Interviewer: How does a nanobody grip a site where hydrophobic strands lie among polar loops and charges of both signs? Our target is a cupin type-2 domain-containing protein from Bacillota.

Target sequence: MAFIEPNPIQATNKADGNGTITIVKLLTPAELDGKCDMYAKVIIPPLCSIGVHEHHGNTETYHILSGTALYNDNGQEVTIGAGTTTFCPDGEKHGIANPSKTEDLVFMALIIKK

Starting nanobody: DVQLVESGGGLVQAGGSLRLSCAASGFTLGPSSDYWGRQAPGKGREWVSGISDDSEIIAYASSVKGRFTISRDNAKNTLYLQMNNLKPEDTALYYCAKFIDGPVPKTYWGQGTQVTVSS

Predicted complex (target, then binder):
Amino acid sequence: MAFIEPNPIQATNKADGNGTITIVKLLTPAELDGKCDMYAKVIIPPLCSIGVHEHHGNTETYHILSGTALYNDNGQEVTIGAGTTTFCPDGEKHGIANPSKTEDLVFMALIIKK
Amino acid sequence: DVQLVESGGGLVQAGGSLRLSCAASGFTLGPSSDYWGRQAPGKGREWVSGISDDSEIIAYASSVKGRFTISRDNAKNTLYLQMNNLKPEDTALYYCAKFIDGPVPKTYWGQGTQVTVSS
Repeated sequence: MAFIEPNPIQATNKADGNGTITIVKLLTPAELDGKCDMYAKVIIPPLCSIGVHEHHGNTETYHILSGTALYNDNGQEVTIGAGTTTFCPDGEKHGIANPSKTEDLVFMALIIKK
Repeated sequence: DVQLVESGGGLVQAGGSLRLSCAASGFTLGPSSDYWGRQAPGKGREWVSGISDDSEIIAYASSVKGRFTISRDNAKNTLYLQMNNLKPEDTALYYCAKFIDGPVPKTYWGQGTQVTVSS
């Protein structure tokens, strides 16, 4: 049995996105066990974003916990809210932005290795 | 609802400058923010810069930081993007967007204005 201490990190202009975000890594490489690259809670402050990026050898899922997101699915943009789950397959592109001036966008991110 | 019309695009040599405008018309309710995005030839859309309706929160993509300046003129209901020291990789269709918060948040999109930077 183990309790894992969250590891918050700051990322500025992640994937050429806007501003600085917080990635709270919930598992270390040991617990990820070569199966996943990341399991994290991501906090995107007002008007910040993760730029559009391509996945190579892995997939990524976001699950929106709170706030509103402008989600970019292979160059097509859609507005999504809490409770929405997105899935970016290996070889495809996605990005996510917080369009609000007042509320954080908070979501879970899971990167599964191929 | 809200309509957004971009202007100010064109052909410019590398190192040059352009100023884009986005005129908004229509009535909006609640807090809002504005964005510039771009779509390079054969590529998907990407975010460039955003600004809150009171201009207190401003953000830039790293590729344009220090070269581009977003601003707004609330009396004219117009959003601007001053682009300096332009590079060939800045070539894209530039579009504006307006996000309006409320019980049902909405995003409105412009059609875009072409910027071409020759080397």

Designer: The structures and binding changes all come from a computational model that judges predicted interfaces, and none is measured. Numbering runs sequentially along each chain, with no antibody scheme. Every replacement is in the binder, and each mutant is compared with the baseline, the best design so far.

Interviewer: Is the S32K and S33D mutant worth pursuing?

Designer: No, it's predicted to bind far worse. In CDR1, S32 grazes target K101 and S33 hydrogen-bonds to the backbone of target P99. The mutant has no reliable pose, so blaming the loss of that bond is only an inference.

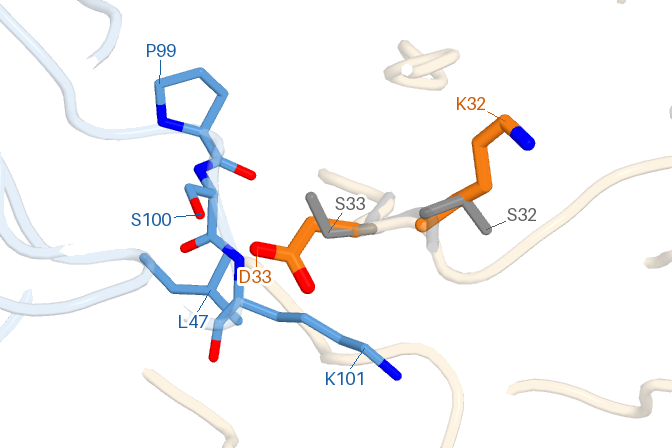
S33D and S32K laid onto the baseline pose near target P99 and K101, with old side chains gray, new ones orange and target residues blue. Each close-up shows one of several predicted models, with close polar atoms joined by dashes; only those that persist from model to model count as bonds in the text.

Interviewer: Would I51M with P105S make the binder better?

Designer: Probably not; it looks far worse in the model, which can't place it confidently. I51 in CDR2 only brushes target L47, as P105 in CDR3 does target T68. Such light contacts don't explain the drop.

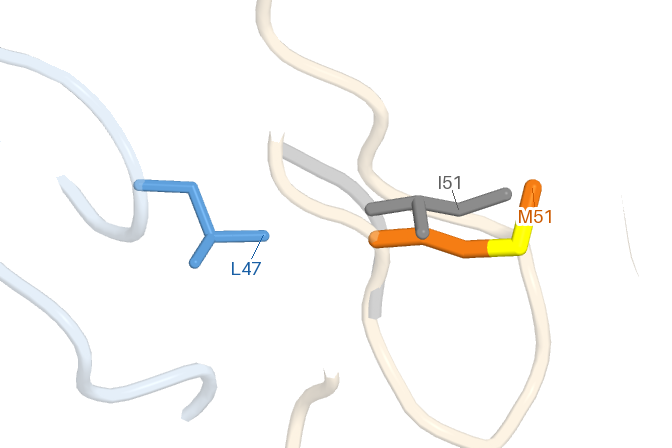
I51M beside target L47.

Interviewer: S32T, Y35F and F99Q: good idea or bad idea for binding?

Designer: Bad idea; predicted binding drops sharply, and the pose is uncertain. The two CDR1 residues contribute little direct contact, but F99 in CDR3 rests against target T68, P99 and S100. Polar glutamine may be a poor substitute for that ring, though its effect isn't isolated.

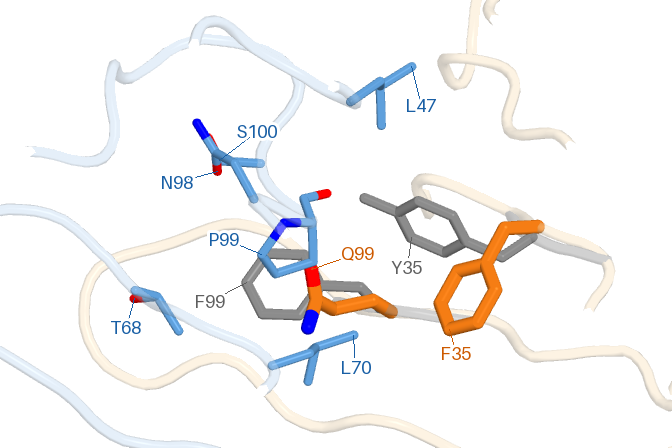
F99Q and Y35F laid onto the baseline pose near target T68, P99 and S100.

Interviewer: Is S32W with S33F worth pursuing?

Designer: No, computed binding is far worse, with no dependable pose. Two small CDR1 serines become bulky aromatics, which might crowd the target loop carrying P99 and K101. Phenylalanine also lacks a hydroxyl to offer that loop's backbone.

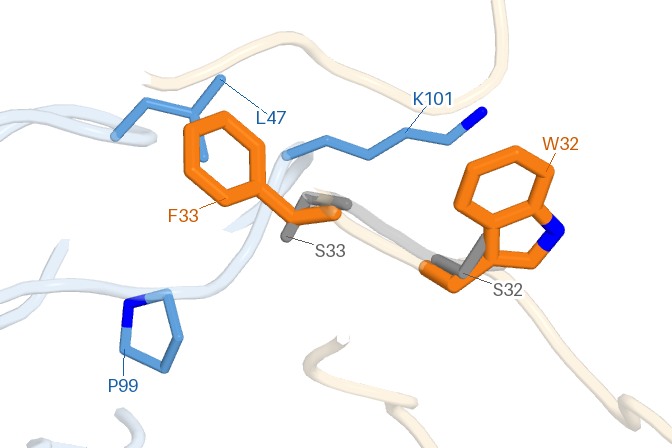
S33F and S32W laid onto the baseline pose near target L47, P99 and K101.

Interviewer: Would D53Y with I57F improve the binder?

Designer: Probably not; the prediction is far worse. In CDR2, D53 forms a salt bridge with target K101, while I57 lies against target L47 and K101. Tyrosine removes the charge and phenylalanine adds bulk. Either could hurt, but the new contacts are unresolved.

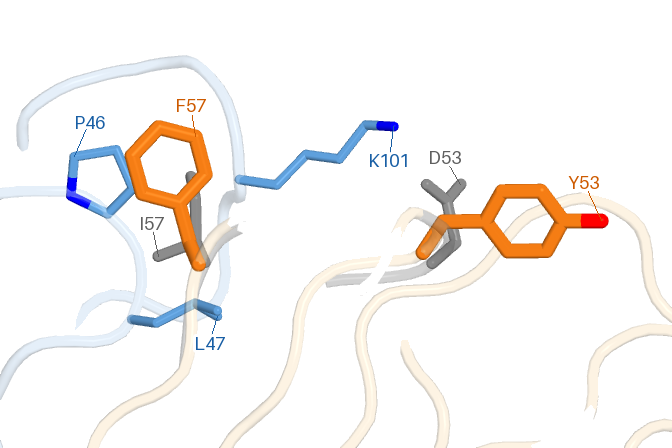
I57F and D53Y laid onto the baseline pose near target P46, L47 and K101.

Interviewer: P31I with I57L: good idea or bad?

Designer: Bad idea; modelled binding drops, though less steeply than in the earlier mutants. P31 in CDR1 just grazes target K101, and leucine keeps position 57 hydrophobic. With no trustworthy new pose, the contacts offer no explanation.

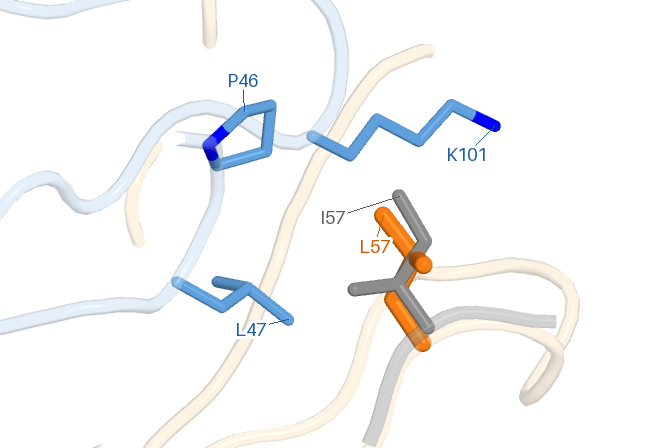
I57L beside target P46, L47 and K101.

Interviewer: Is the P31Y and P105S mutant worth pursuing?

Designer: No, it's expected to bind far worse, and its placement is unclear. These prolines only skim target K101 and T68, respectively. Proline restricts the backbone, so replacing both might loosen CDR1 and CDR3.

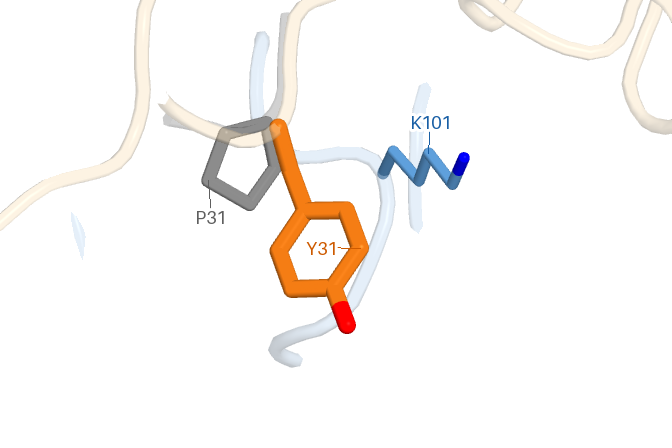
P31Y beside target K101.

Interviewer: Would P31E with F99M make a better binder?

Designer: Probably not; it looks far worse in the model, with no settled pose. Glutamate near target K101 could in principle form a salt bridge. Flexible methionine, though, may not reproduce the flat surface F99 offers target T68, P99 and S100.

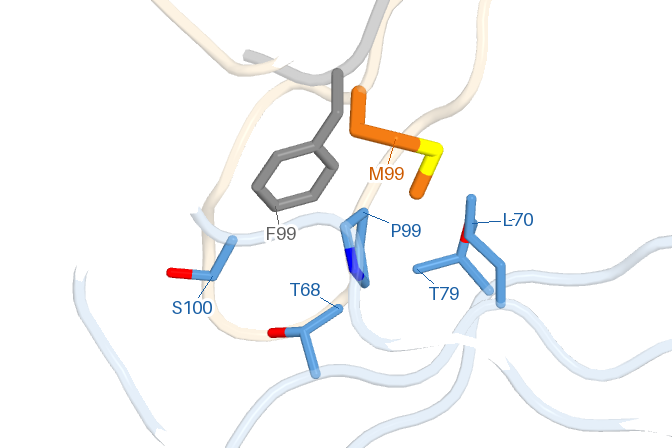
F99M laid onto the baseline pose near target T68, P99 and S100.

Interviewer: P31W with S33E: good or bad for binding?

Designer: Bad; predicted binding falls steeply, leaving no reliable pose. Tryptophan adds bulk near target K101, and glutamate can't donate serine's hydrogen bond to the backbone of target P99. Position 33 may need its serine, but it hasn't changed alone.

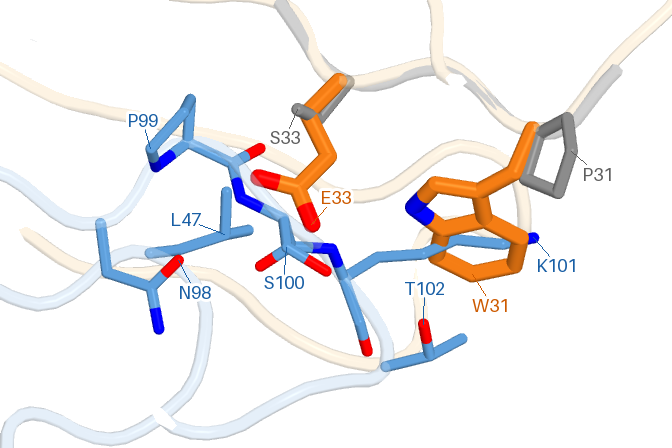
S33E and P31W laid onto the baseline pose near target P99, S100 and K101.

Interviewer: Is G50A with D101E worth pursuing?

Designer: Yes, it's predicted to bind better. In CDR2, G50 hardly reaches target L47, whereas alanine's methyl sits against it. In CDR3, D101 only brushes target S100 and T102. Glutamate, one carbon longer, hydrogen-bonds to both and to the backbone of target K101, and presses against target S100. Extra reach plausibly helps at either position, and both replacements enter the baseline.

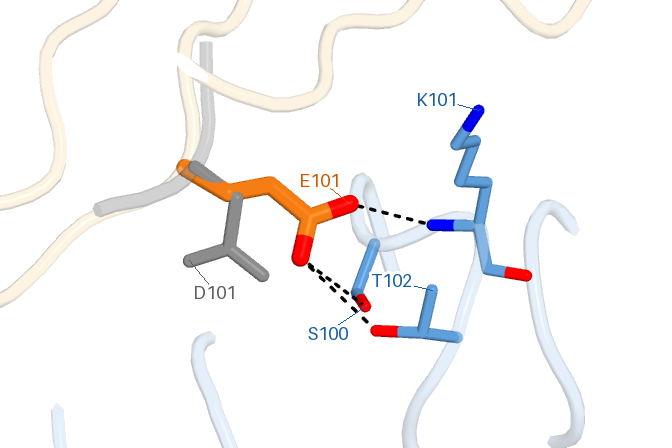
D101E beside target S100, K101 and T102.

Interviewer: Would P31I with A50F improve on that?

Designer: Probably not; the computed result is far worse. In this baseline, P31 rests against target K101 and A50 against target L47. Larger side chains might disturb that fit, but without a credible pose the cause stays open.

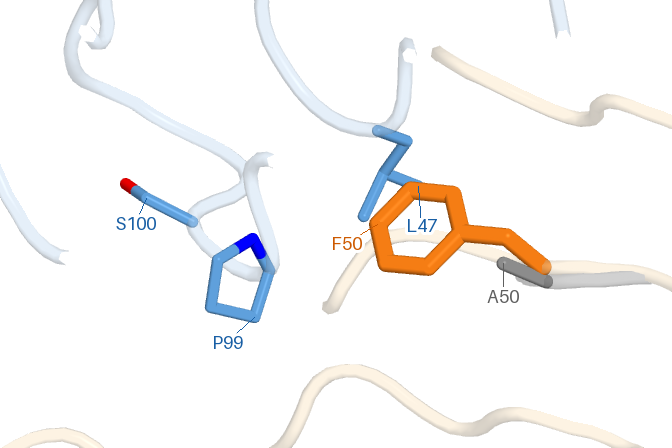
A50F laid onto the baseline pose near target L47, P99 and S100.

Interviewer: I57F with E101Q: good idea or bad?

Designer: Bad idea; expected binding drops sharply, and the pose is unresolved. Glutamine keeps E101's length but loses its charge, possibly weakening the hydrogen bonds to target S100, K101 and T102. Phenylalanine might also fit poorly where I57 meets target L47.

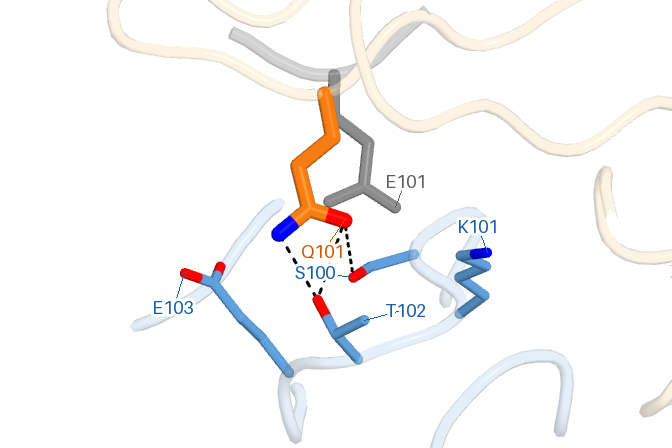
E101Q beside target S100, K101 and T102.

Interviewer: Is D53R with P105S worth pursuing?

Designer: No, modelled binding is far worse, with no convincing placement. Arginine puts a positive charge where D53 pairs with target K101, so repulsion is plausible. Serine also replaces a proline that now lies against target T68.

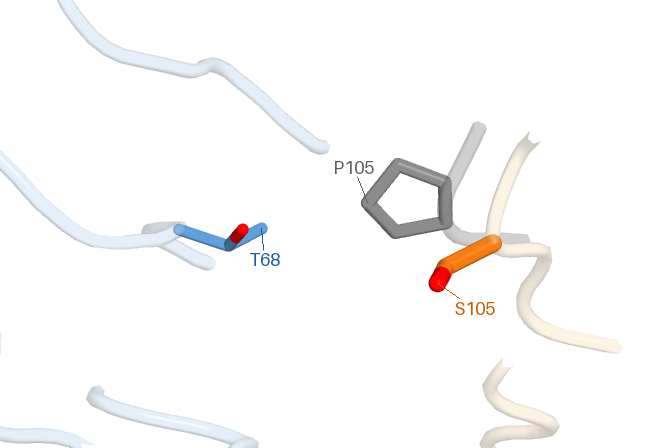
P105S laid onto the baseline pose near target T68.

Interviewer: Would P31L, Y35F and F99Y make the binder better?

Designer: Probably not; the prediction is far worse and the pose doubtful. Baseline Y35 touches target P99 and hydrogen-bonds to the backbone of target N98, and phenylalanine lacks its hydroxyl. F99Y adds a hydroxyl near target T68, while P31L reshapes a neighbor of target K101. Their effects can't be separated.

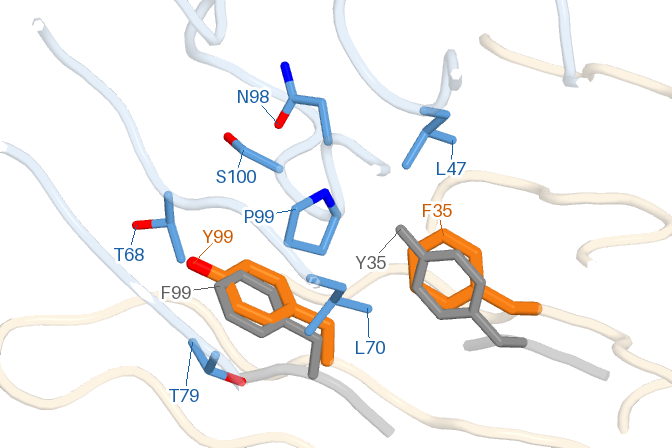
F99Y and Y35F beside target T68, N98, P99 and S100.

Interviewer: F99Y with E101I: good or bad for binding?

Designer: Bad; computed binding falls a long way, with no clear pose. Isoleucine's side chain can't make E101's hydrogen bonds to the target loop from S100 to T102. Tyrosine may also sit poorly where F99 meets target T68 and P99.

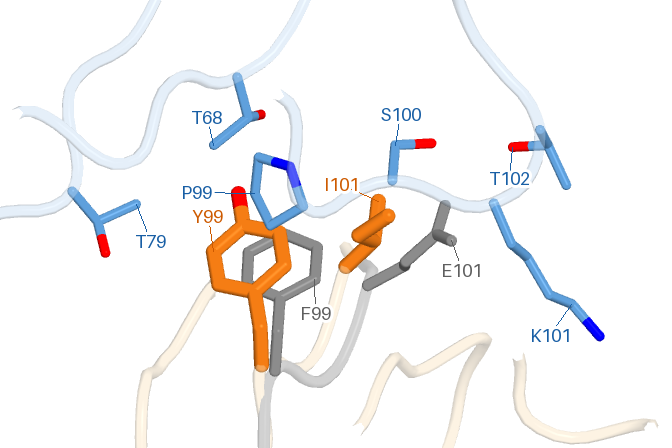
F99Y and E101I laid onto the baseline pose near target T68, P99, S100 and T102.

Interviewer: Is the A50F and I57L mutant worth pursuing?

Designer: Yes, it's predicted to bind far better. Where A50 reaches only target L47, F50 spans target L47, L70 and A97, a hydrophobic patch suited to a ring. L57 keeps the contacts with target L47 and K101. Binder Y35 leaves target P99 to touch and hydrogen-bond with target E77, and binder W47 gains contact with target N72.

Both replacements join the baseline. Each fares poorly when paired with P31I instead, so their value seems to depend on the combination.

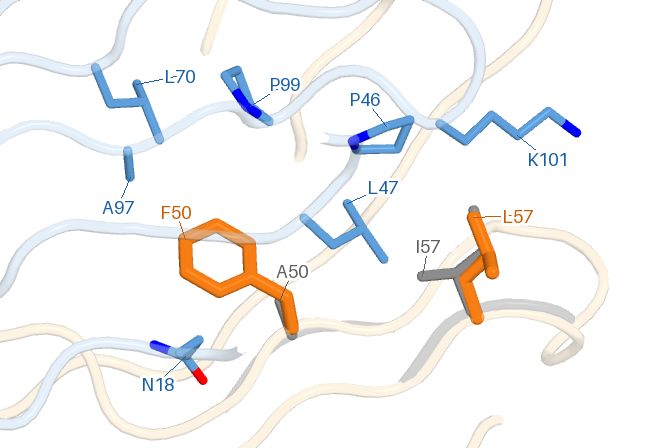
A50F and I57L beside target L47, L70, A97 and K101.

Interviewer: Would L29D, P31I and A59L make the binder better?

Designer: Probably, yes; predicted binding improves, and all three carry forward. In CDR2, L59 keeps alanine's contacts with target N18 and L47 and extends to target G19 and C48. In CDR1, I31 leans on target K101, which P31 only grazes in the preceding baseline, while position 29 makes no steady contact before or after. Binder W47 gains target S49, binder A61 gains target D16, and binder L57 loses target K101.

Broader packing may explain the gain, but no replacement earns sole credit. The contacts don't show why P31I is tolerated here.

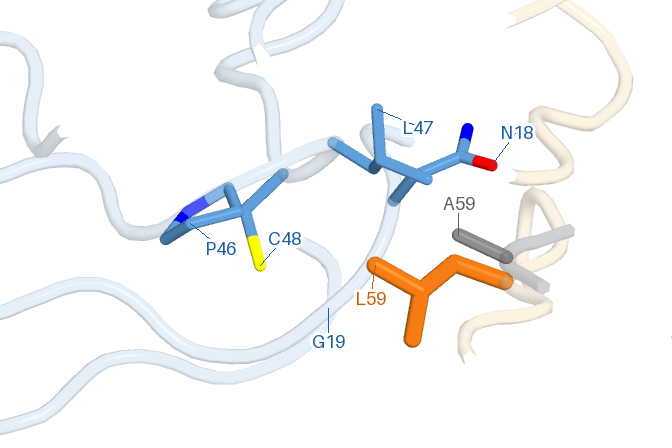
A59L beside target N18, G19, L47 and C48.

Interviewer: Which design comes out best overall?

Designer: That last mutant, which is predicted to bind far better than the start. It carries L29D, P31I, G50F by way of alanine, I57L, A59L and D101E.

Final sequence: DVQLVESGGGLVQAGGSLRLSCAASGFTDGISSDYWGRQAPGKGREWVSFISDDSELILYASSVKGRFTISRDNAKNTLYLQMNNLKPEDTALYYCAKFIEGPVPKTYWGQGTQVTVSS

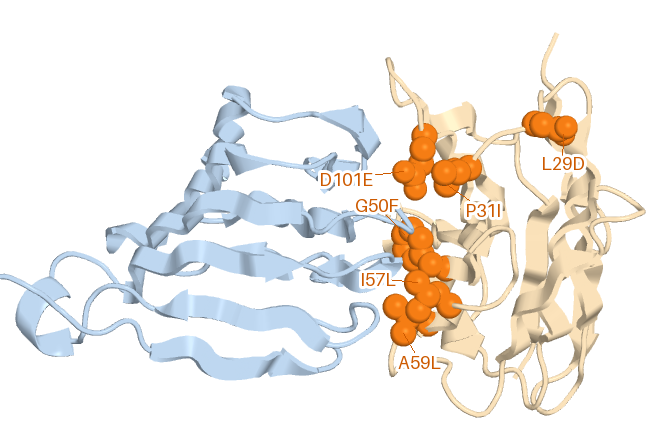
The whole final complex, with the target pale blue, the binder pale orange and side chains that differ from the start as orange spheres.

Interviewer: So what does this target want from a binder?

Designer: The predictions favor hydrophobic cover over target L47, L70 and A97, supplied by binder F50, L57 and L59 together with framework W47. Around the target loop from P99 to T102, they favor a small hydrogen-bond donor at binder position 33, phenylalanine at 99 and glutamate's reach at 101. Binder D53 and D54 answer the positive charge of target K101, with binder I31 lying alongside it.

The framework supplies polar contacts too, though no mutant probes them. Binder R45 forms a salt bridge with target E77, which also takes hydrogen bonds from binder W47, Y95 and W109, plus Y35 in CDR1. Binder S62 and S63 hydrogen-bond to target D16.

The predictions disfavor mutants that put acidic or bulky residues at binder position 33, remove the negative charge at 53 or 101, place phenylalanine at 35 or 57, or replace S32, F99 or P105. Those warnings all come from combined replacements, and the model favors choosing positions 31, 50 and 57 as a set, since the same side chain fares differently with different partners.